# Substitutions in a minibinder against the RCK N-terminal domain of a potassium channel

The target is the RCK N-terminal domain of mouse potassium channel subfamily U member 1.

Target sequence: QNHIVVCVFGDAQCTLVGLRNFVMPLRASNYTRQELKDIVFIGSLEYFQREWRFLRNFPKIHIMPGSALYMGDLIAVNVEQCSMCVILATPYKALSSQILVDTEAIMATLNIQSLRITSPTPGSSKSEVKPSSAFDSKERKQRYKQIPILTELKNPSNIHFIEQMGGLDGML

Starting binder sequence: MERRPPFWANQLEEELKAIFRELIRRFPNPADRLRAWAAVMAELGDRPVTVIVVGDDVTVTVN

Computed backbone of the complex, before any changes:
């Protein structure tokens, strides 16, 4: 679908992330509507209700109530066919631990890395070429590529968890 | 034993790291950080990399 998936871990009580500042540059007036990629936000409905008055005026914005911590929700937003996945740092909440502040972002990143579009399969249309697209079977190889990921963390020490978990076989 | 990235990956990682660090430096106000992410996304395109940003520190890893 070539959309952008944005994982947001804010809730009803956190500081607003300011998603308008993310969307506005991607909706610059010099883009035609055909050039715009759909943006799918996944996260707490209560959080998105707090930002919706700023977001609703932009085209091709979609809200999926759910969480990137659950593989079913990632599949529901079709993250496997997205052009990019962005994981925003979890906003600070009252009483939240600074040491654990990035747990959600780390787990979401690892979940999405595990999807890698190494899932199957030409099997469902294995010998069938999708010829109608000018982006033919060569573009199909992107279904086997890893999803481009941008992850924001709050604590520099937590970078190690993503590198370590992703490169565990390198630790021998 | 480490997975070996494609040979172009080292050049890409260093180039992207430098670009992303510069973009982030242009937005020192935390309220503007999401604008930096939009710029980073535009530069990242469909490259199979993971970019991790913490403050002004950037790590780029080929997936």

All structures and outcomes described here are computed predictions, and none has been measured.

## 1. V62Y

V62, in the binder's second strand, has no stable contact with the target. With tyrosine here, the mutant ranks far worse than the starting design, which remains the incumbent, or best design so far. No reliable binding arrangement is predicted. Interface contacts do not explain this, though the larger ring may disturb the binder's own fold.

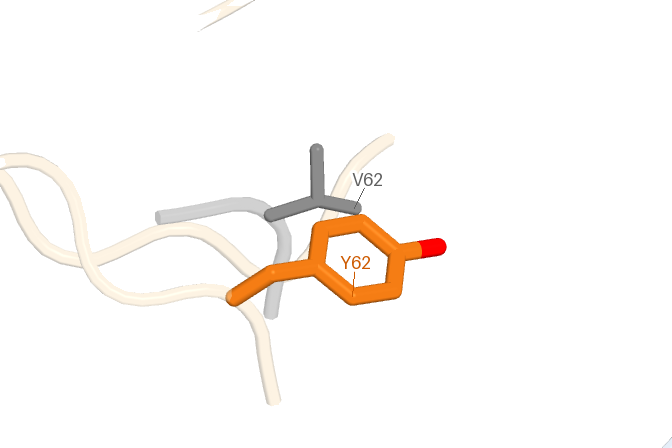
V62Y is shown with the old side chain gray and the new one orange; target residues, otherwise blue, are too distant to appear. Dashes in these pictures mark polar contacts in a single prediction; a bond that most other predictions lack is treated as absent in the text.

## 2. D32Q+A39R+P48N

Binder D32 and A39, in the second helix, make no lasting target contact, while loop residue P48 grazes target Q146. The combination is expected to reduce affinity sharply, and the mutant cannot be placed on the target with confidence. The sparse original contacts offer no explanation, and no single substitution can be blamed.

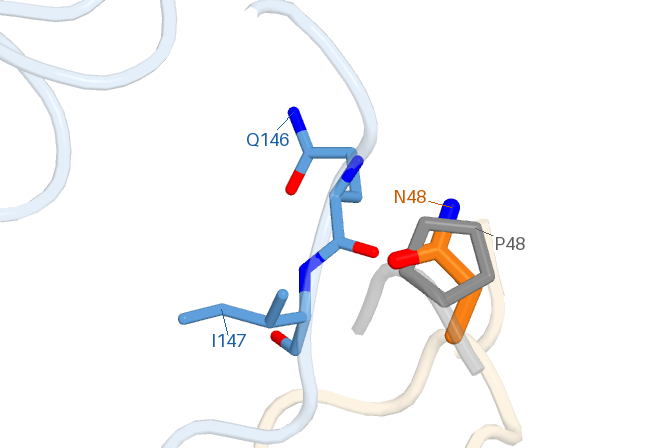
P48N is shown beside target Q146 and I147.

## 3. V49Y+V54M

Both valines lie in the binder's first strand. V49 pairs through its backbone with target I149, and V54 rests against target L153, K154, N155, P156 and I159. This mutant ranks far worse than the incumbent and yields no convincing complex. Both side chains grow, so either may crowd the pairing of binder and target strands.

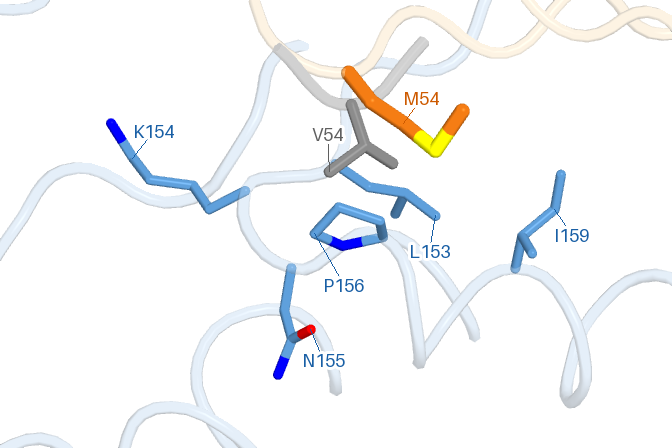
V54M is shown among target L153, K154, N155, P156 and I159.

## 4. L44R+T50S+V54F

Binder L44, in the second helix, touches target M84. On the first strand, T50 hydrogen-bonds to target Q113 and contacts I149, while V54 meets the target patch around P156. A large loss of affinity is predicted, with the bound geometry left uncertain. A charge beside a hydrophobic surface, a missing methyl group or an oversized ring could each contribute.

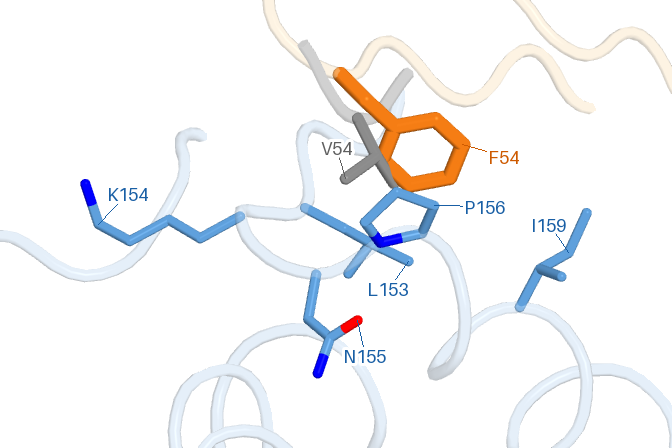
V54F is shown against target L153, K154, N155, P156 and I159.

## 5. L34M

From the binder's second helix, L34 nestles among target V17, G18, L19, N21, F22 and L88. The methionine mutant ranks worse, and its contacts cannot be assigned reliably. Because both residues are hydrophobic, shape is the likelier cause: branched leucine may fit this site more closely than the longer, more flexible methionine.

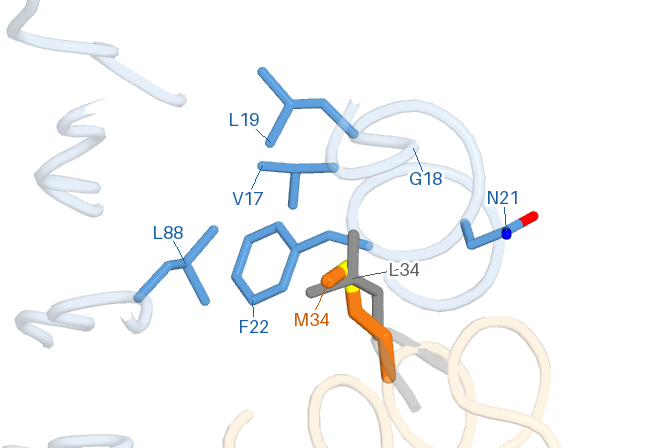
L34M is shown with target V17, G18, L19, N21, F22 and L88.

## 6. R47L+T50Y+V53G

Binder loop residue R47 brushes target P148, T50 engages target Q113 and I149, and the backbone of V53 hydrogen-bonds to target T151 and L153. The ranking is essentially unchanged, so the incumbent stays.

L47 lightly touches target I147 and P148, and Y50 keeps the threonine's neighbours without its hydrogen bond. G53 preserves the strand pairing, suggesting that the backbone matters more here than the valine side chain. Elsewhere, binder D32 gains a hydrogen bond to target N21, and binder L44 leaves target M84.

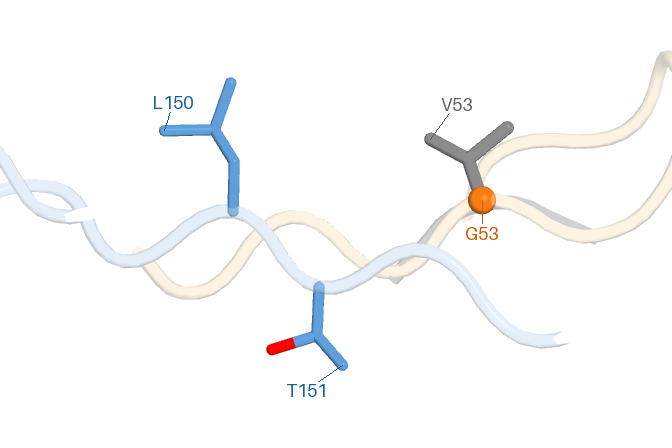
V53G is shown next to target L150 and T151.

## 7. R47I+V53T

Binder R47 lies just within reach of target P148, and V53 pairs with the backbone of target T151 and L153. Replacing them with isoleucine and threonine is expected to reduce affinity greatly, and no dependable complex emerges. Since glycine is tolerated at position 53, lost bulk is an unlikely cause. Threonine may bury an unsatisfied hydroxyl, or β-branched isoleucine may strain the loop.

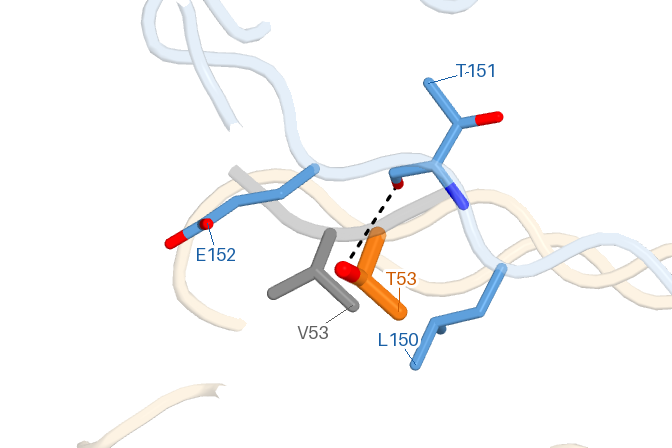
V53T is shown alongside target L150, T151 and E152.

## 8. W37Y

W37, in the binder's second helix, lies against target F22, L150 and E152. The mutant ranks better and becomes the incumbent. Y37 retains those contacts, reaches target L88 and forms a hydrogen bond to target E152. Tyrosine probably suits this mixed site because its ring covers the hydrophobic surface while its hydroxyl offers a partner to the carboxylate.

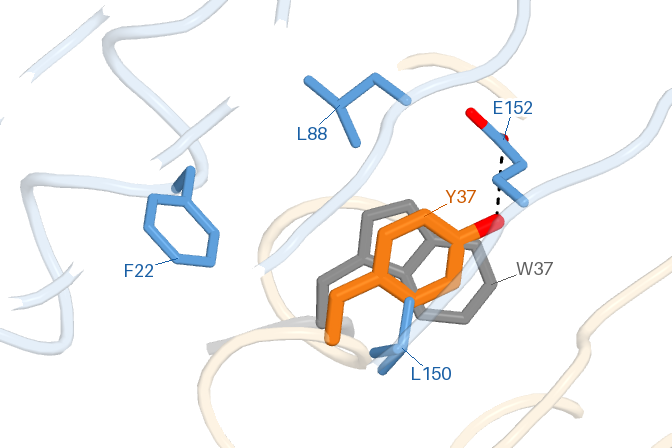
W37Y is shown among target F22, L88, L150 and E152.

## 9. E2S+R35G+V58L

Binder R35, in the second helix, leans on target N21 and P25. Neither E2, near the N-terminus, nor V58, in the second strand, has a steady target partner. Together the substitutions are expected to enhance affinity, and all are carried forward with Y37.

G35 forms a backbone hydrogen bond with target N21, while S2 and L58 remain off the interface. Binder T59 loses contact with target E163. Removing the long arginine may let the helix approach more closely, although its effect is not isolated.

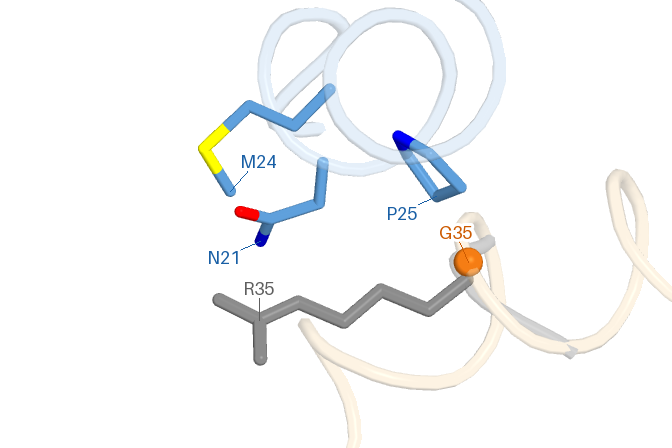
R35G is shown near target N21, M24 and P25.

## 10. D32H+R47W

Binder D32 makes only glancing contact with target N21, as R47 does with target P148. The mutant ranks slightly better and takes over as the incumbent.

H32 settles against target N21, M24 and P25, whereas W47 finds no stable partner. The binder also shifts: its N29 gains a hydrogen bond to target N21 as its A31 loses one, and its L34 trades target V17 and G18 for L150 and E152. A histidine ring may suit the partly nonpolar target helix better than a carboxylate, but the small gain belongs to the pair.

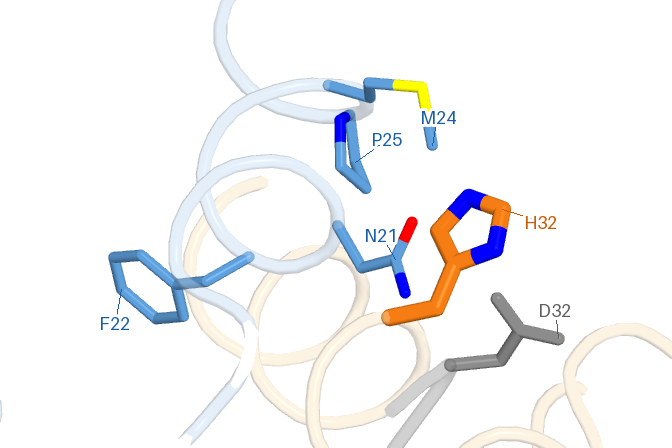
D32H is shown with target N21, F22, M24 and P25.

## 11. P48G+V54A+T59L

In the incumbent, P48 rests on target Q146, V54 covers the target patch around P156, and T59, in the second strand, skims target I159 and E163. Predicted affinity is about the same, and the substitutions are not kept.

G48 scarcely reaches target Q146, and A54 retains target L153, P156 and I159. L59 contacts target I159, E163 and M171, while binder N29 and H32 lose interactions with target N21. Gains may offset losses, and position 54 appears to accept a smaller side chain.

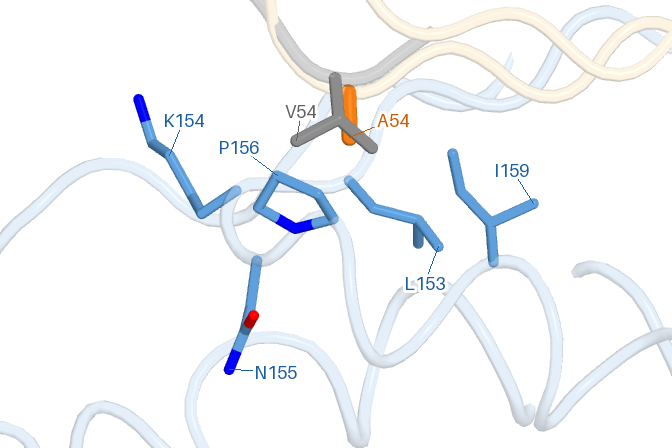
V54A is shown beside target L153, K154, N155, P156 and I159.

## 12. G35V+I52T

Binder G35 now lightly touches target F22, P25 and L26, and I52, in the first strand, sits against target L153, I159 and I162. The mutant ranks far worse.

V35 makes fuller contact with the glycine's neighbours, but T52 keeps only target L153. The binder moves, and its N29 and H32 lose interactions with target N21. A smaller, polar residue probably serves the hydrophobic patch poorly. Valine, a weak helix former, may also contribute.

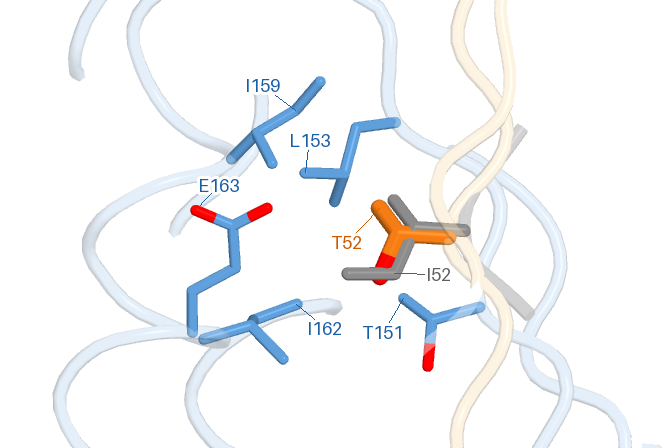
I52T is shown with target T151, L153, I159, I162 and E163.

## 13. A39W+T59N

Binder A39 contacts target P25, and T59 lies at the fringe of target I159 and E163. This mutant ranks level with the incumbent, which is retained. W39 reaches target L26 and Y31, hydrogen-bonding to the latter, and N59 meets target L172. Binder N63 loses its packing against target Q146. The new contacts may be too exposed to add much.

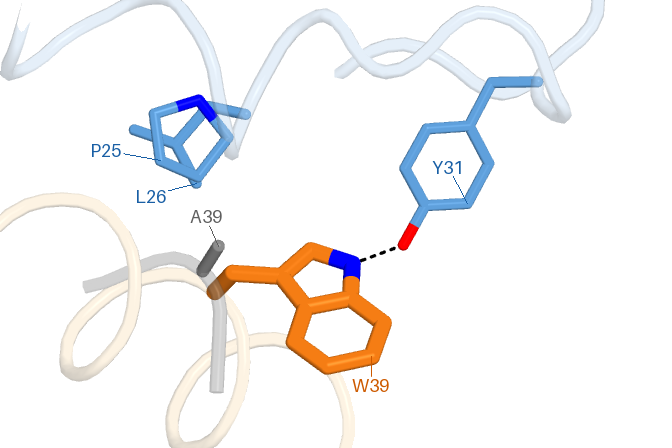
A39W is shown near target P25, L26 and Y31.

## 14. N29S+G35R+M41L

Binder loop residue N29 hydrogen-bonds to target N21, and G35 grazes target F22, P25 and L26. M41, in the second helix, lies on target M84, P148 and L150. No clear change in affinity is expected, and the incumbent stands.

In a shifted complex, S29 has no steady contact, the restored R35 engages target N21 and P25, and L41 meets target F22, M84 and V86. Binder H32 loses its packing. The helix seems to have an alternative, comparable seating, so glycine is not essential at position 35.

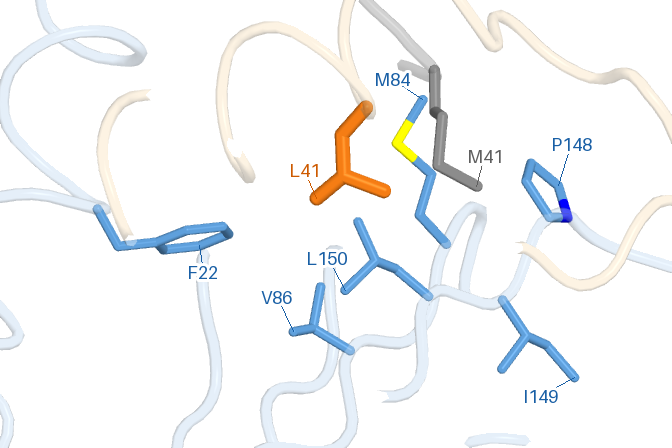
M41L is shown among target F22, M84, V86, P148, I149 and L150.

## 15. S2E+H32E+T59L

Binder S2 is off the interface, H32 lies against target N21, M24 and P25, and T59 brushes target I159 and E163. The combination ranks worse than the incumbent.

E2 remains without a partner, E32 no longer reaches target M24, and L59 contacts target L168 and L172. Binder A38 also parts from target F22 and L26. The result fits a preference for histidine over an acidic residue at position 32, though the other substitutions may share responsibility.

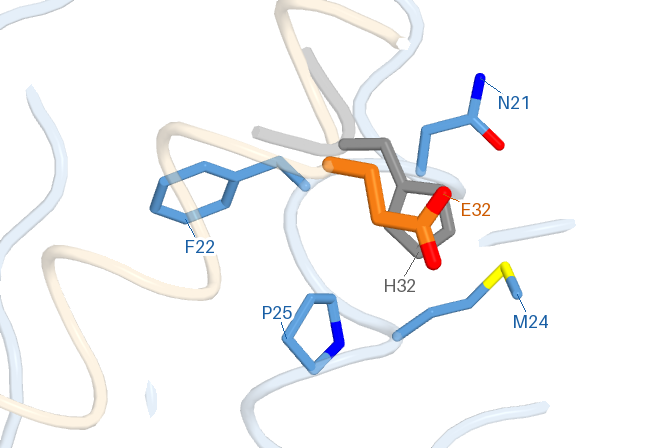
H32E is shown beside target N21, F22, M24 and P25.

## 16. I19L+P48N

I19, in the binder's first helix, makes no persistent target contact, and P48 rests against target Q146. The mutant ranks about the same and is not adopted.

L19 stays clear of the target, while N48 adds a hydrogen bond to target Q146. Loss of the bond between binder N29 and target N21 may cancel this gain. Tolerance of P48N here points toward D32Q or A39R as the difficulty in mutant 2, although the backgrounds differ.

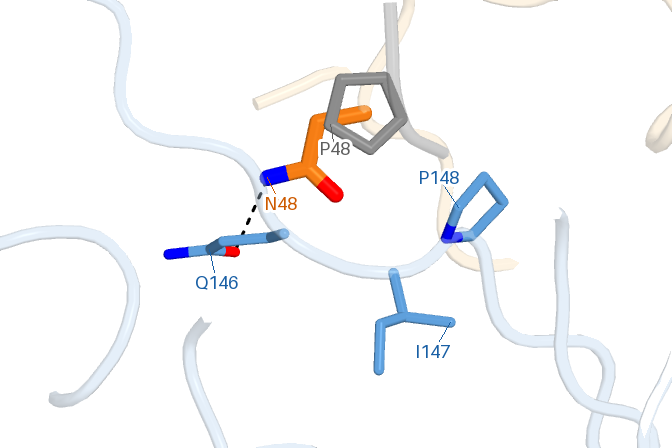
P48N is shown with target Q146, I147 and P148.

## The best design and what the target favors

Mutant 10 is the best design overall. It carries E2S+D32H+R35G+W37Y+R47W+V58L and ranks far better than the start, with an interface predicted at moderate confidence.

Final binder sequence: MSRRPPFWANQLEEELKAIFRELIRRFPNPAHRLGAYAAVMAELGDWPVTVIVVGDDLTVTVN

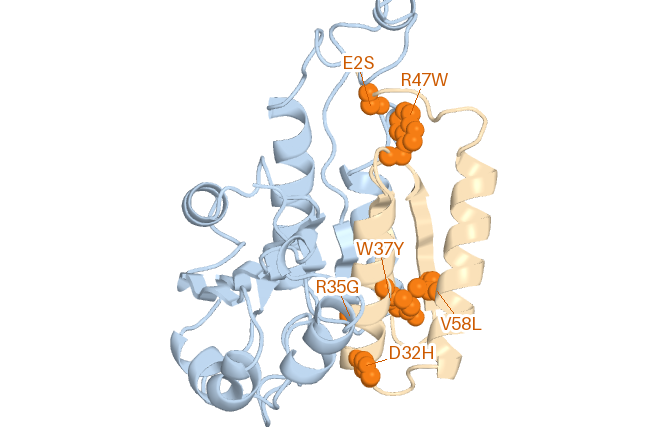
The final complex is shown with the target pale blue, the binder pale orange and side chains that differ from the start as orange spheres.

The predictions favor a binder strand whose positions 49, 51 and 53 pair with the backbone of target I149, T151 and L153. Along it, they favor hydrophobic isoleucine at 52, facing target L153, I159 and I162, and a compact residue such as valine or alanine at 54.

The binder's second helix carries most of the remaining interface, with nonpolar residues at 34, 38 and 41 covering target F22, M84 and L150. Leucine is preferred to methionine at 34. Tyrosine at 37 is the only improvement isolated by a single substitution, although in the final complex it contacts target L150 without the hydrogen bond to target E152. Histidine at 32 and glycine at 35 are supported only in combination with other substitutions.

The predictions disfavor tyrosine at binder position 62. Less certainly, because the evidence comes from combined substitutions, they argue against bulky residues at 49 and 54, threonine at 52 or 53, and an acidic residue at 32.